Biochemist: The target is an IclR family transcriptional regulator from Burkholderiaceae, with this sequence: MFIARAEAVRIVSTGVKLGGRLPAYCSATGRVLLGDLPEQQTRAHLESVPMKRLNNRTVANVDGVLKAIRRAVADGYAISDKELEIGMSAMAVPVKNGAGQIVVALSVSVFSGRVSIETLRESFLPTLRETAGRLQRSL

The starting minibinder is: MKKYRFVKNPEWEKNLSPEQRRNARKAARFLLKNPELFGDLPPFLMQLPDLDYVEMPGNFEPGEDGEYDDE

Computed backbone of the complex, before any changes:
């Protein structure tokens, strides 16, 4: 569930609106959250959900999504590169409680024509991880 | 100069457990007290666990001029 967003106040009318819901299997935040479950439980969930291919980049099969989730768990962050829309990339990190359970996820979304995956990883990930780490220690 | 506003989902308390509500309030308070932590990030979201769906920011519109989005 989306609970809050921090956003820059914009003077120009290119604002970002709160909106829709996305399938967890193809979003960066969803892969982070699914990574908190035992893999067999994640597989059972993915098998119960109709996976739609939103474009030719969408990973829309159980094994492909599990591979992406395993990568997200190993890396400590997830990326969704154009899987929802060709012009959109997103990155997410978990925030865990003292028991190691993910209690919130933090994510950023960018226009992929203006921000590359390498910029997400090199420039924004360190800040997002620091924010998550400080938030985690405050919970 | 960057100035941030904290935008809440109007439905966020409706289905939360006491623990989830407590965590959400602590997280919101932390972000409000520490705006420098997200001053260099693009707009970012905070979500509670949900296995079926996540909410997207409601719009990265594909740019209508080609220098931004679809090129």
């Amino acid at each position: 569930m989306f609970i809050a967003r921090a956003e820059a106040v914009r003077i120009v009318s290119t604002g970002v609106k709160l909106g829709g819901r996305l399938p967890a299997y193809c979003s960066a935040t969803g892969r982070v959250l699914l990574g908190d479950l035992p893999e067999q439980q994640t597989r059972a969930h993915l098998e119960s959900v109709p996976m739609k291919r939103l474009n030719n980049r969408t990973v829309a099969n159980v094994d492909g999504v599990l591979k992406a989730i395993r990568r997200a768990v190993a890396d400590g962050y997830a990326i969704s590169d154009k899987e929802l829309e060709i012009g959109m990339s997103a990155m997410a990190v978990p925030v865990k409680n003292g028991a190691g359970q993910i209690v919130v996820a933090l994510s950023v979304s960018v226009f992929s024509g203006r921000v590359s995956i390498e910029t997400l990883r090199e420039s924004f990930l360190p800040t997002l991880r620091e924010t998550a780490g400080r938030l985690q220690r405050s919970l | 100069m960057k100035k941030y506003r904290f935008v809440k989902n109007p439905e966020w308390e409706k289905n939360l457990s006491p623990e989830q509500r407590r965590n959400a309030r602590k997280a919101a308070r932390f972000l409000l007290k520490n705006p420098e932590l997200f001053g260099d990030l693009p707009p970012f979201l905070m979500q509670l666990p949900d296995l079926d769906y996540v909410e997207m920011p409601g719009n990265f519109e594909p740019g209508e001029d080609g220098e931004y989005d679809d090129e």

All structures and binding effects here are model predictions, so experiments might show something different.

What does the binder change Y68F do?

Structural biologist: It leaves the score about level, so the starting design remains the incumbent. This loop residue loses its hydroxyl, but neither version can be placed reliably on the target.

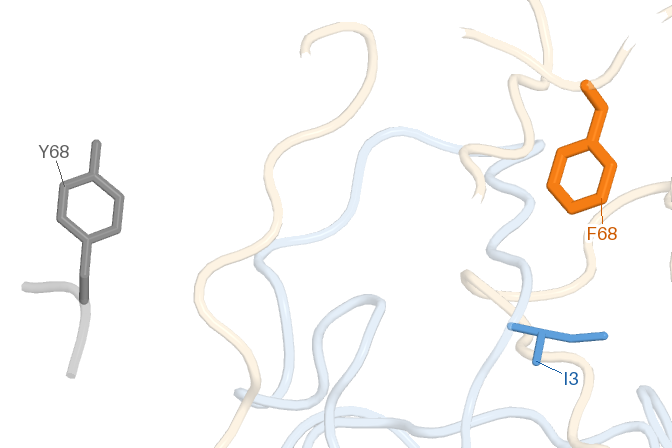
Y68F near target I3, with the old binder overlaid on the new pose: old side chain gray, new one orange, target residues blue. The close-ups each come from a single predicted structure, whose polar contacts are dashed; the description keeps to bonds found in a majority of the models.

Biochemist: And E55P, in the third strand?

Structural biologist: It also scores about the same and is not kept. Proline removes a charge and a backbone hydrogen-bond donor, but the docking remains uncertain.

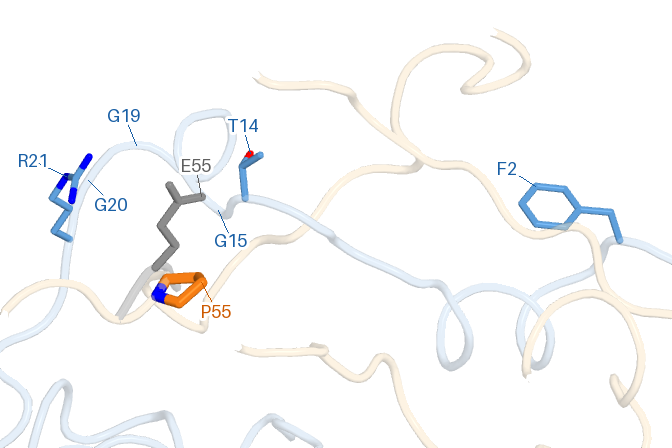
E55P with target F2, T14, G15, G19, G20 and R21.

Biochemist: What about D69N?

Structural biologist: Predicted affinity is essentially unchanged, and the incumbent stays. Neutralizing this loop residue yields no dependable pose to interpret.

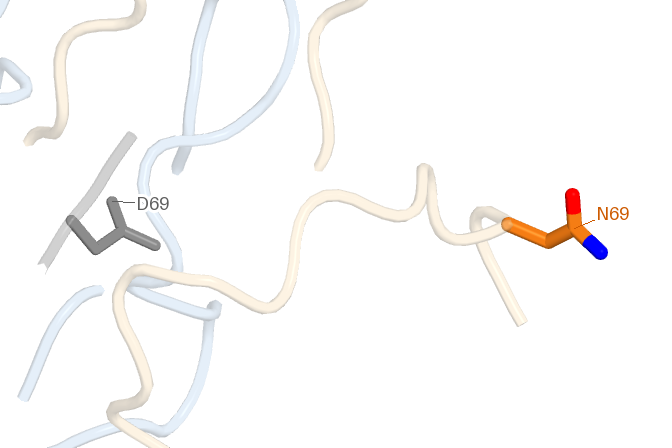
D69N, with the old binder overlaid on the new pose and no target residue close enough to draw.

Biochemist: How do M56I and N59Y fare together?

Structural biologist: They are expected to enhance affinity, and both carry forward. The binder now docks convincingly. Its loop residue I56 lies against target G20 and L22, with a backbone hydrogen bond to G20, while Y59 in the fourth strand meets target V12. Both plausibly bury nonpolar surface, though neither can be credited alone.

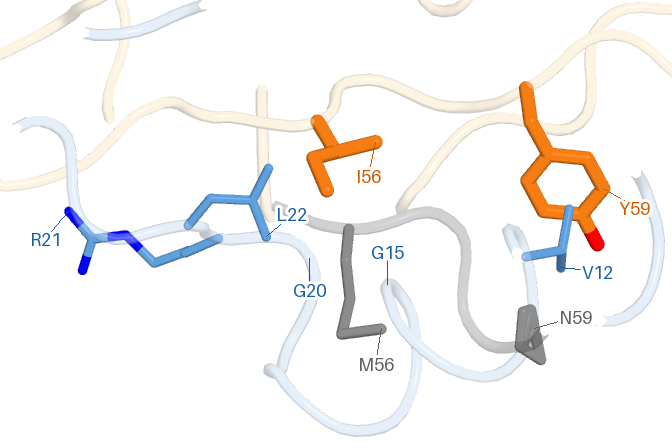
M56I and N59Y with target V12, G20 and L22, the old binder overlaid on the new pose.

Biochemist: What happens with D52E?

Structural biologist: It is inferior by the score, so D52 stays. Both loop residues bond to the backbone of target A24, but aspartate hydrogen-bonds to target H45, whereas the longer glutamate only rests against it. The pose also shifts, and binder F44 loses target I11, V12 and its backbone bond to S107. The shorter reach may suit H45 better.

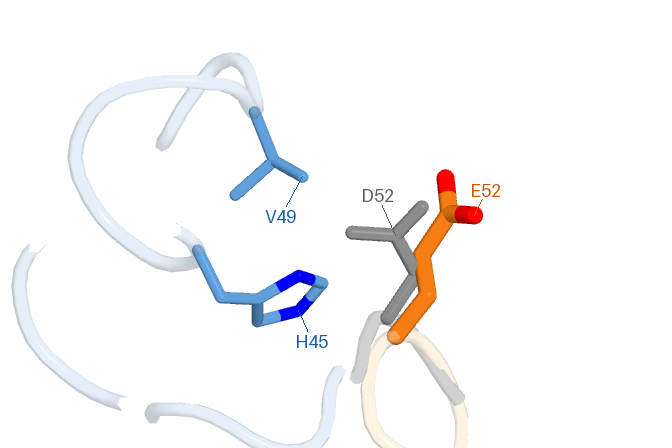
D52E with target H45 and V49.

Biochemist: And the loop changes L41Q and L48I?

Structural biologist: They roughly tie with the incumbent and are dropped. Binder residue 41 still contacts target F124, and residue 48 still contacts target L33 and L34. Isoleucine preserves the hydrophobic character, and glutamine's methylenes may stand in for leucine.

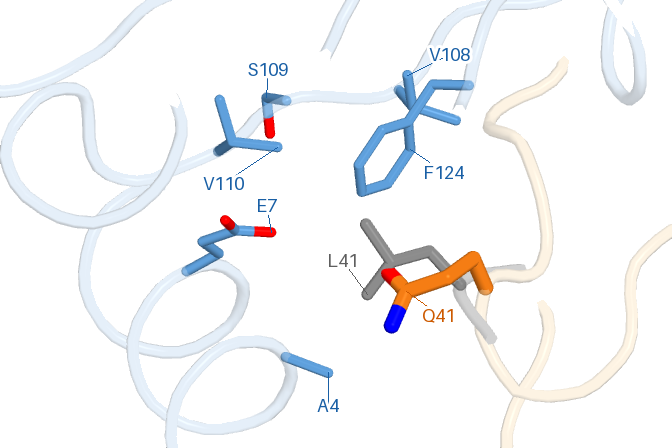
L41Q with target residues including V108, V110 and F124.

Biochemist: What comes of K2R with N15D?

Structural biologist: Expected affinity holds steady, so neither loop change stays. Binder D15 forms a salt bridge with target R21, which asparagine only grazed. However, binder R2 puts positive charge against target R5, where lysine had no lasting contact, and some packing is lost elsewhere. These effects may cancel.

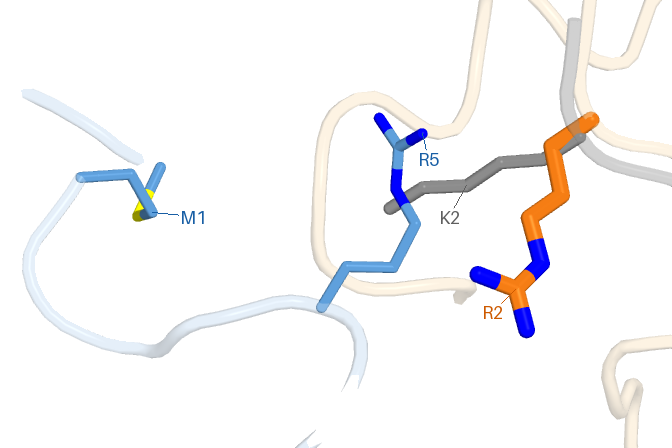
K2R with target M1 and R5.

Biochemist: How does L51I compare?

Structural biologist: It is expected to reduce affinity and is discarded. The loop leucine touches target H45; isoleucine keeps that and adds target L34 and a backbone hydrogen bond to H45. Yet the pose moves, again separating binder F44 from target I11, V12 and S107. Branching near the backbone may buy local contacts at the expense of the wider fit.

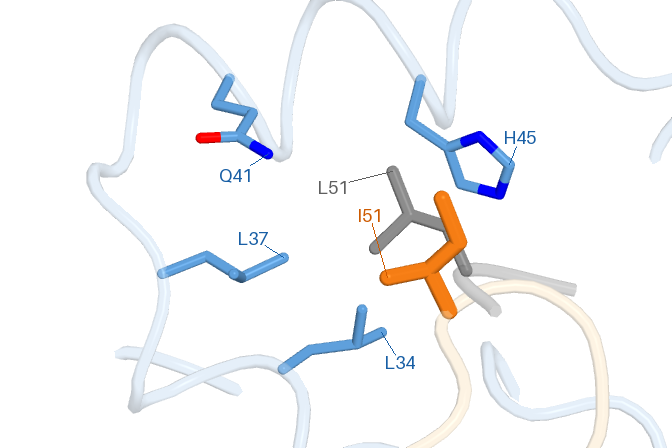
L51I with target L34, L37, Q41 and H45.

Biochemist: What about A27Q with L48D?

Structural biologist: This step is far inferior by the score, and the incumbent stands. Binder A27, in the first helix, sits against target L135, and binder L48 against target L33 and L34. With both replaced, no reliable pose remains. A bulkier polar group and a charge probably suit these leucines poorly, but the damage cannot be assigned to either alone.

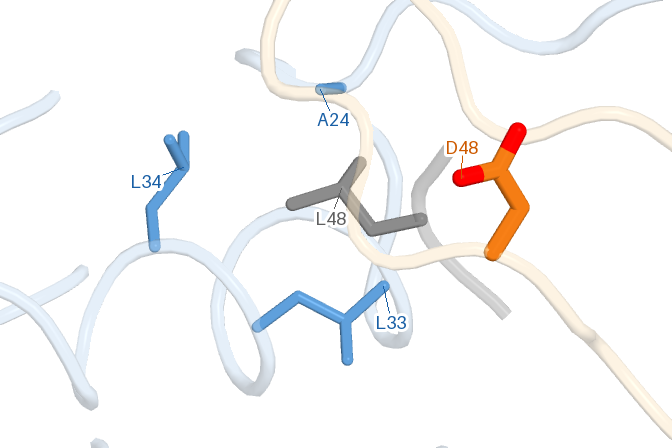
L48D with target A24, L33 and L34.

Biochemist: And F38V?

Structural biologist: The score hardly moves, so F38 stays. This loop phenylalanine only brushes target T127, and valine makes no persistent contact, suggesting that the ring contributes little.

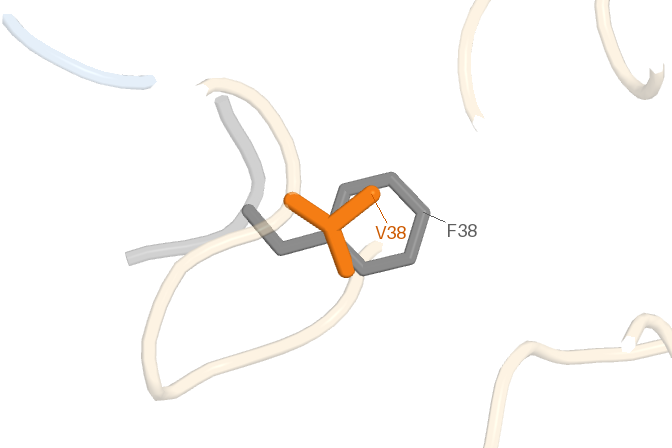
F38V, with no target residue close enough to draw.

Biochemist: What do Y53L and V54L do in the third strand?

Structural biologist: They are expected to reduce affinity and are not kept. Binder residue 53 retains target R21 but loses P23. Residue 54 retains target A24 but loses T29, L33 and its backbone bond to L22. The pose shifts, and binder F44 again loses its partners. Leucine may be too large at 54, although losing the tyrosine could matter too.

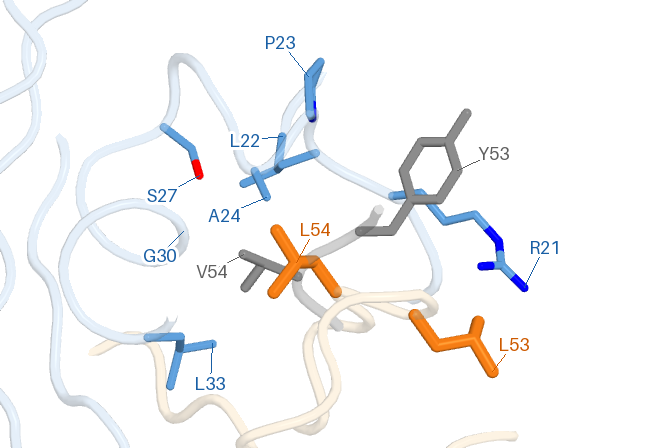
Y53L and V54L with target R21, L22, P23, A24 and L33.

Biochemist: How about F44L, in the second strand?

Structural biologist: It is superior by the score and becomes the incumbent. Phenylalanine's packing against target I11 and V12, and its backbone bond to S107, give way to light contact with target L106, S107, V108 and L128. In the shifted pose, binder N9 reaches target L18 and G19, and binder L41 reaches target T127, while binder M46 loses target T29 and A105. Similar shifts accompany earlier losses, so the contacts do not explain this gain.

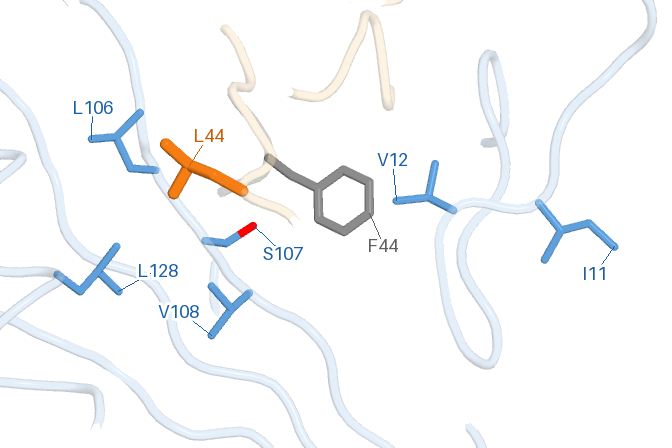
F44L with target I11, V12, L106, S107, V108 and L128.

Biochemist: And N23H with V54S?

Structural biologist: They score on a par with the incumbent and are set aside. Binder residue 23, in the first helix, touches target V103 either way. Serine 54 keeps the backbone bond to target L22 and trades valine's packing against A24 and T29 for hydrogen bonds to target S27, T29 and the G30 backbone. That site seems to accept a small polar residue too.

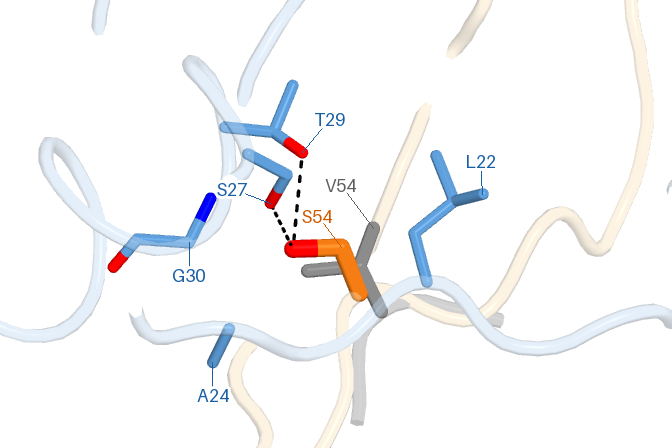
V54S with target L22, A24, S27, T29 and G30.

Biochemist: What does N9Q do?

Structural biologist: It is about neutral for predicted affinity, so N9 remains. The longer loop amide keeps target L18 and loses G19, a contact that appears dispensable.

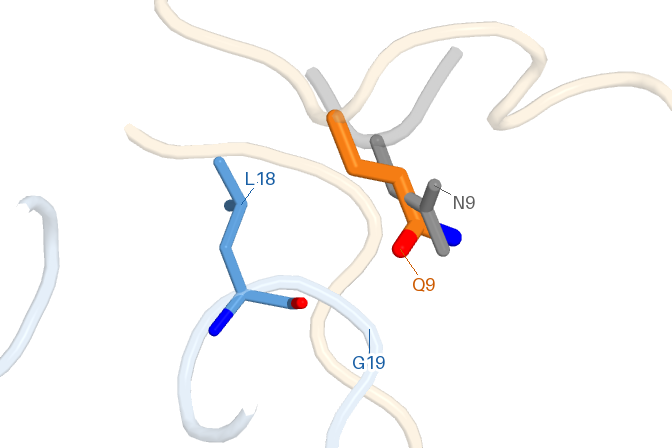
N9Q with target L18 and G19.

Biochemist: And M46S, in the second strand?

Structural biologist: This change is expected to enhance affinity and carries forward. Methionine lies against target V104 and L106; serine instead meets T29 and bonds to the A105 backbone. The pose shifts: binder L44 forms a backbone bond with target S107, and binder P43 and L45 meet target L106, while the contacts gained with F44L at target L18, G19 and T127 disappear. A smaller side chain may let the two strands pair more closely.

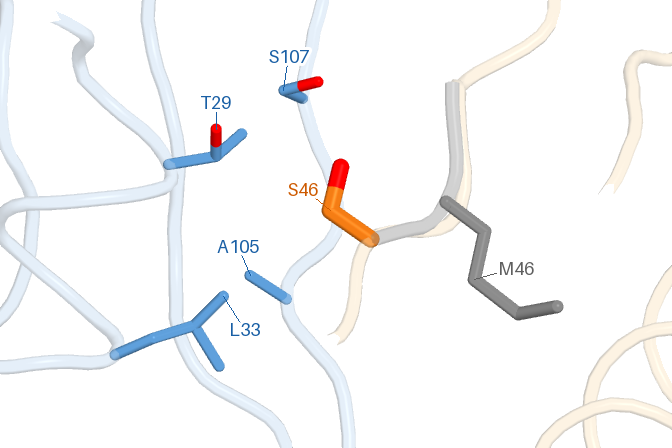
M46S with target T29, L33, A105 and S107, the old binder overlaid on the new pose.

Biochemist: What follows from Y59Q?

Structural biologist: It is expected to reduce affinity sharply, so Y59 stays. The variant has no trustworthy pose, although the tyrosine lacks a stable target contact in the incumbent. The contacts therefore leave this unexplained; perhaps the ring supports the binder's own structure.

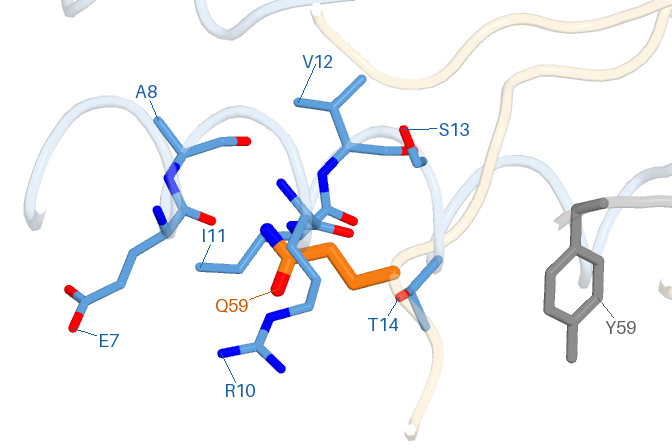
Y59Q with target residues including I11, V12 and S13, the variant overlaid on the earlier design's pose.

Biochemist: How do N23Y and E55F fare?

Structural biologist: The pair is superior by the score and is kept. Binder Y23 retains target V103, adds packing against N97 and L139, and hydrogen-bonds to N97. Binder F55 gives up glutamate's salt bridge with target R21 and only skims G19, G20 and R21. Tyrosine's broad ring and hydroxyl offer a plausible explanation, but neither change is tested alone.

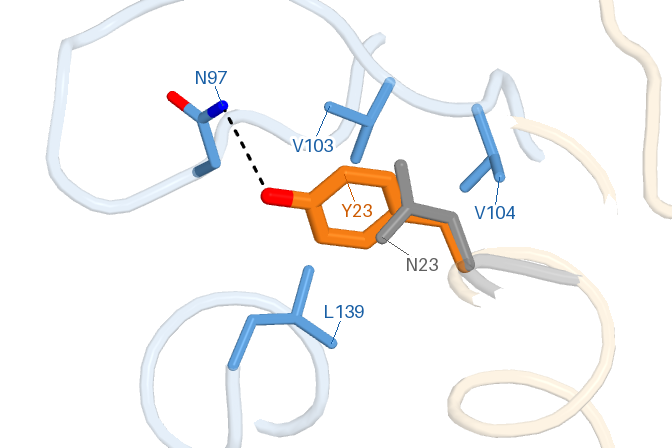
N23Y with target N97, V103, V104 and L139.

Biochemist: Which design is best overall?

Structural biologist: The one carrying N23Y, F44L, M46S, E55F, M56I and N59Y. It is far superior to the start by the score, with a confidently predicted interface. Its sequence is: MKKYRFVKNPEWEKNLSPEQRRYARKAARFLLKNPELFGDLPPLLSQLPDLDYVFIPGYFEPGEDGEYDDE

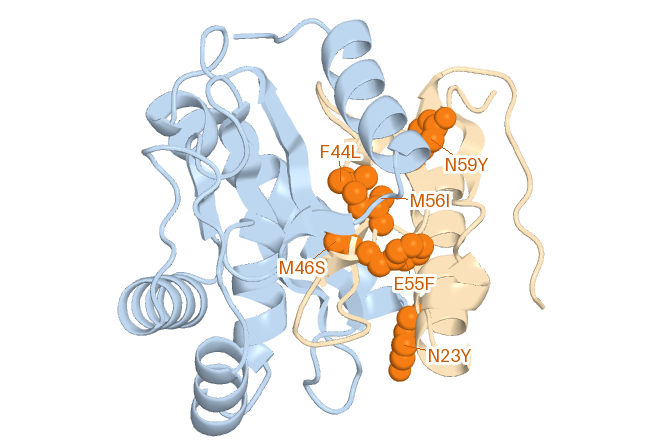
The final complex, with the target pale blue, the binder pale orange and side chains that differ from the start as orange spheres.

Biochemist: So what does this target want from a binder?

Structural biologist: The predictions favor backbone pairing along two stretches: binder 44 and 46 with target S107 and A105, and binder 52, 54 and 56 with target A24, L22 and G20. Modest side chains suit these positions: leucine over phenylalanine at 44, serine at 46 bonding to target T29, aspartate at 52 bonding to target H45, valine or serine at 54, and isoleucine at 56.

Around them, the predictions favor hydrophobic cover: leucine or isoleucine at 48 against target L33 and L34, leucine at 51, and binder A27 and F30 against target L135. Tyrosines feature at 23, by target N97 and L139, and at 59, which ends up against target S13 and V16.

They disfavor glutamate at 52, isoleucine at 51 and especially glutamine at 59. From paired changes, they also disfavor leucines at 53 and 54, and glutamine at 27 with aspartate at 48. Extra local contacts are no guarantee of a predicted gain, so judge each change across the whole interface.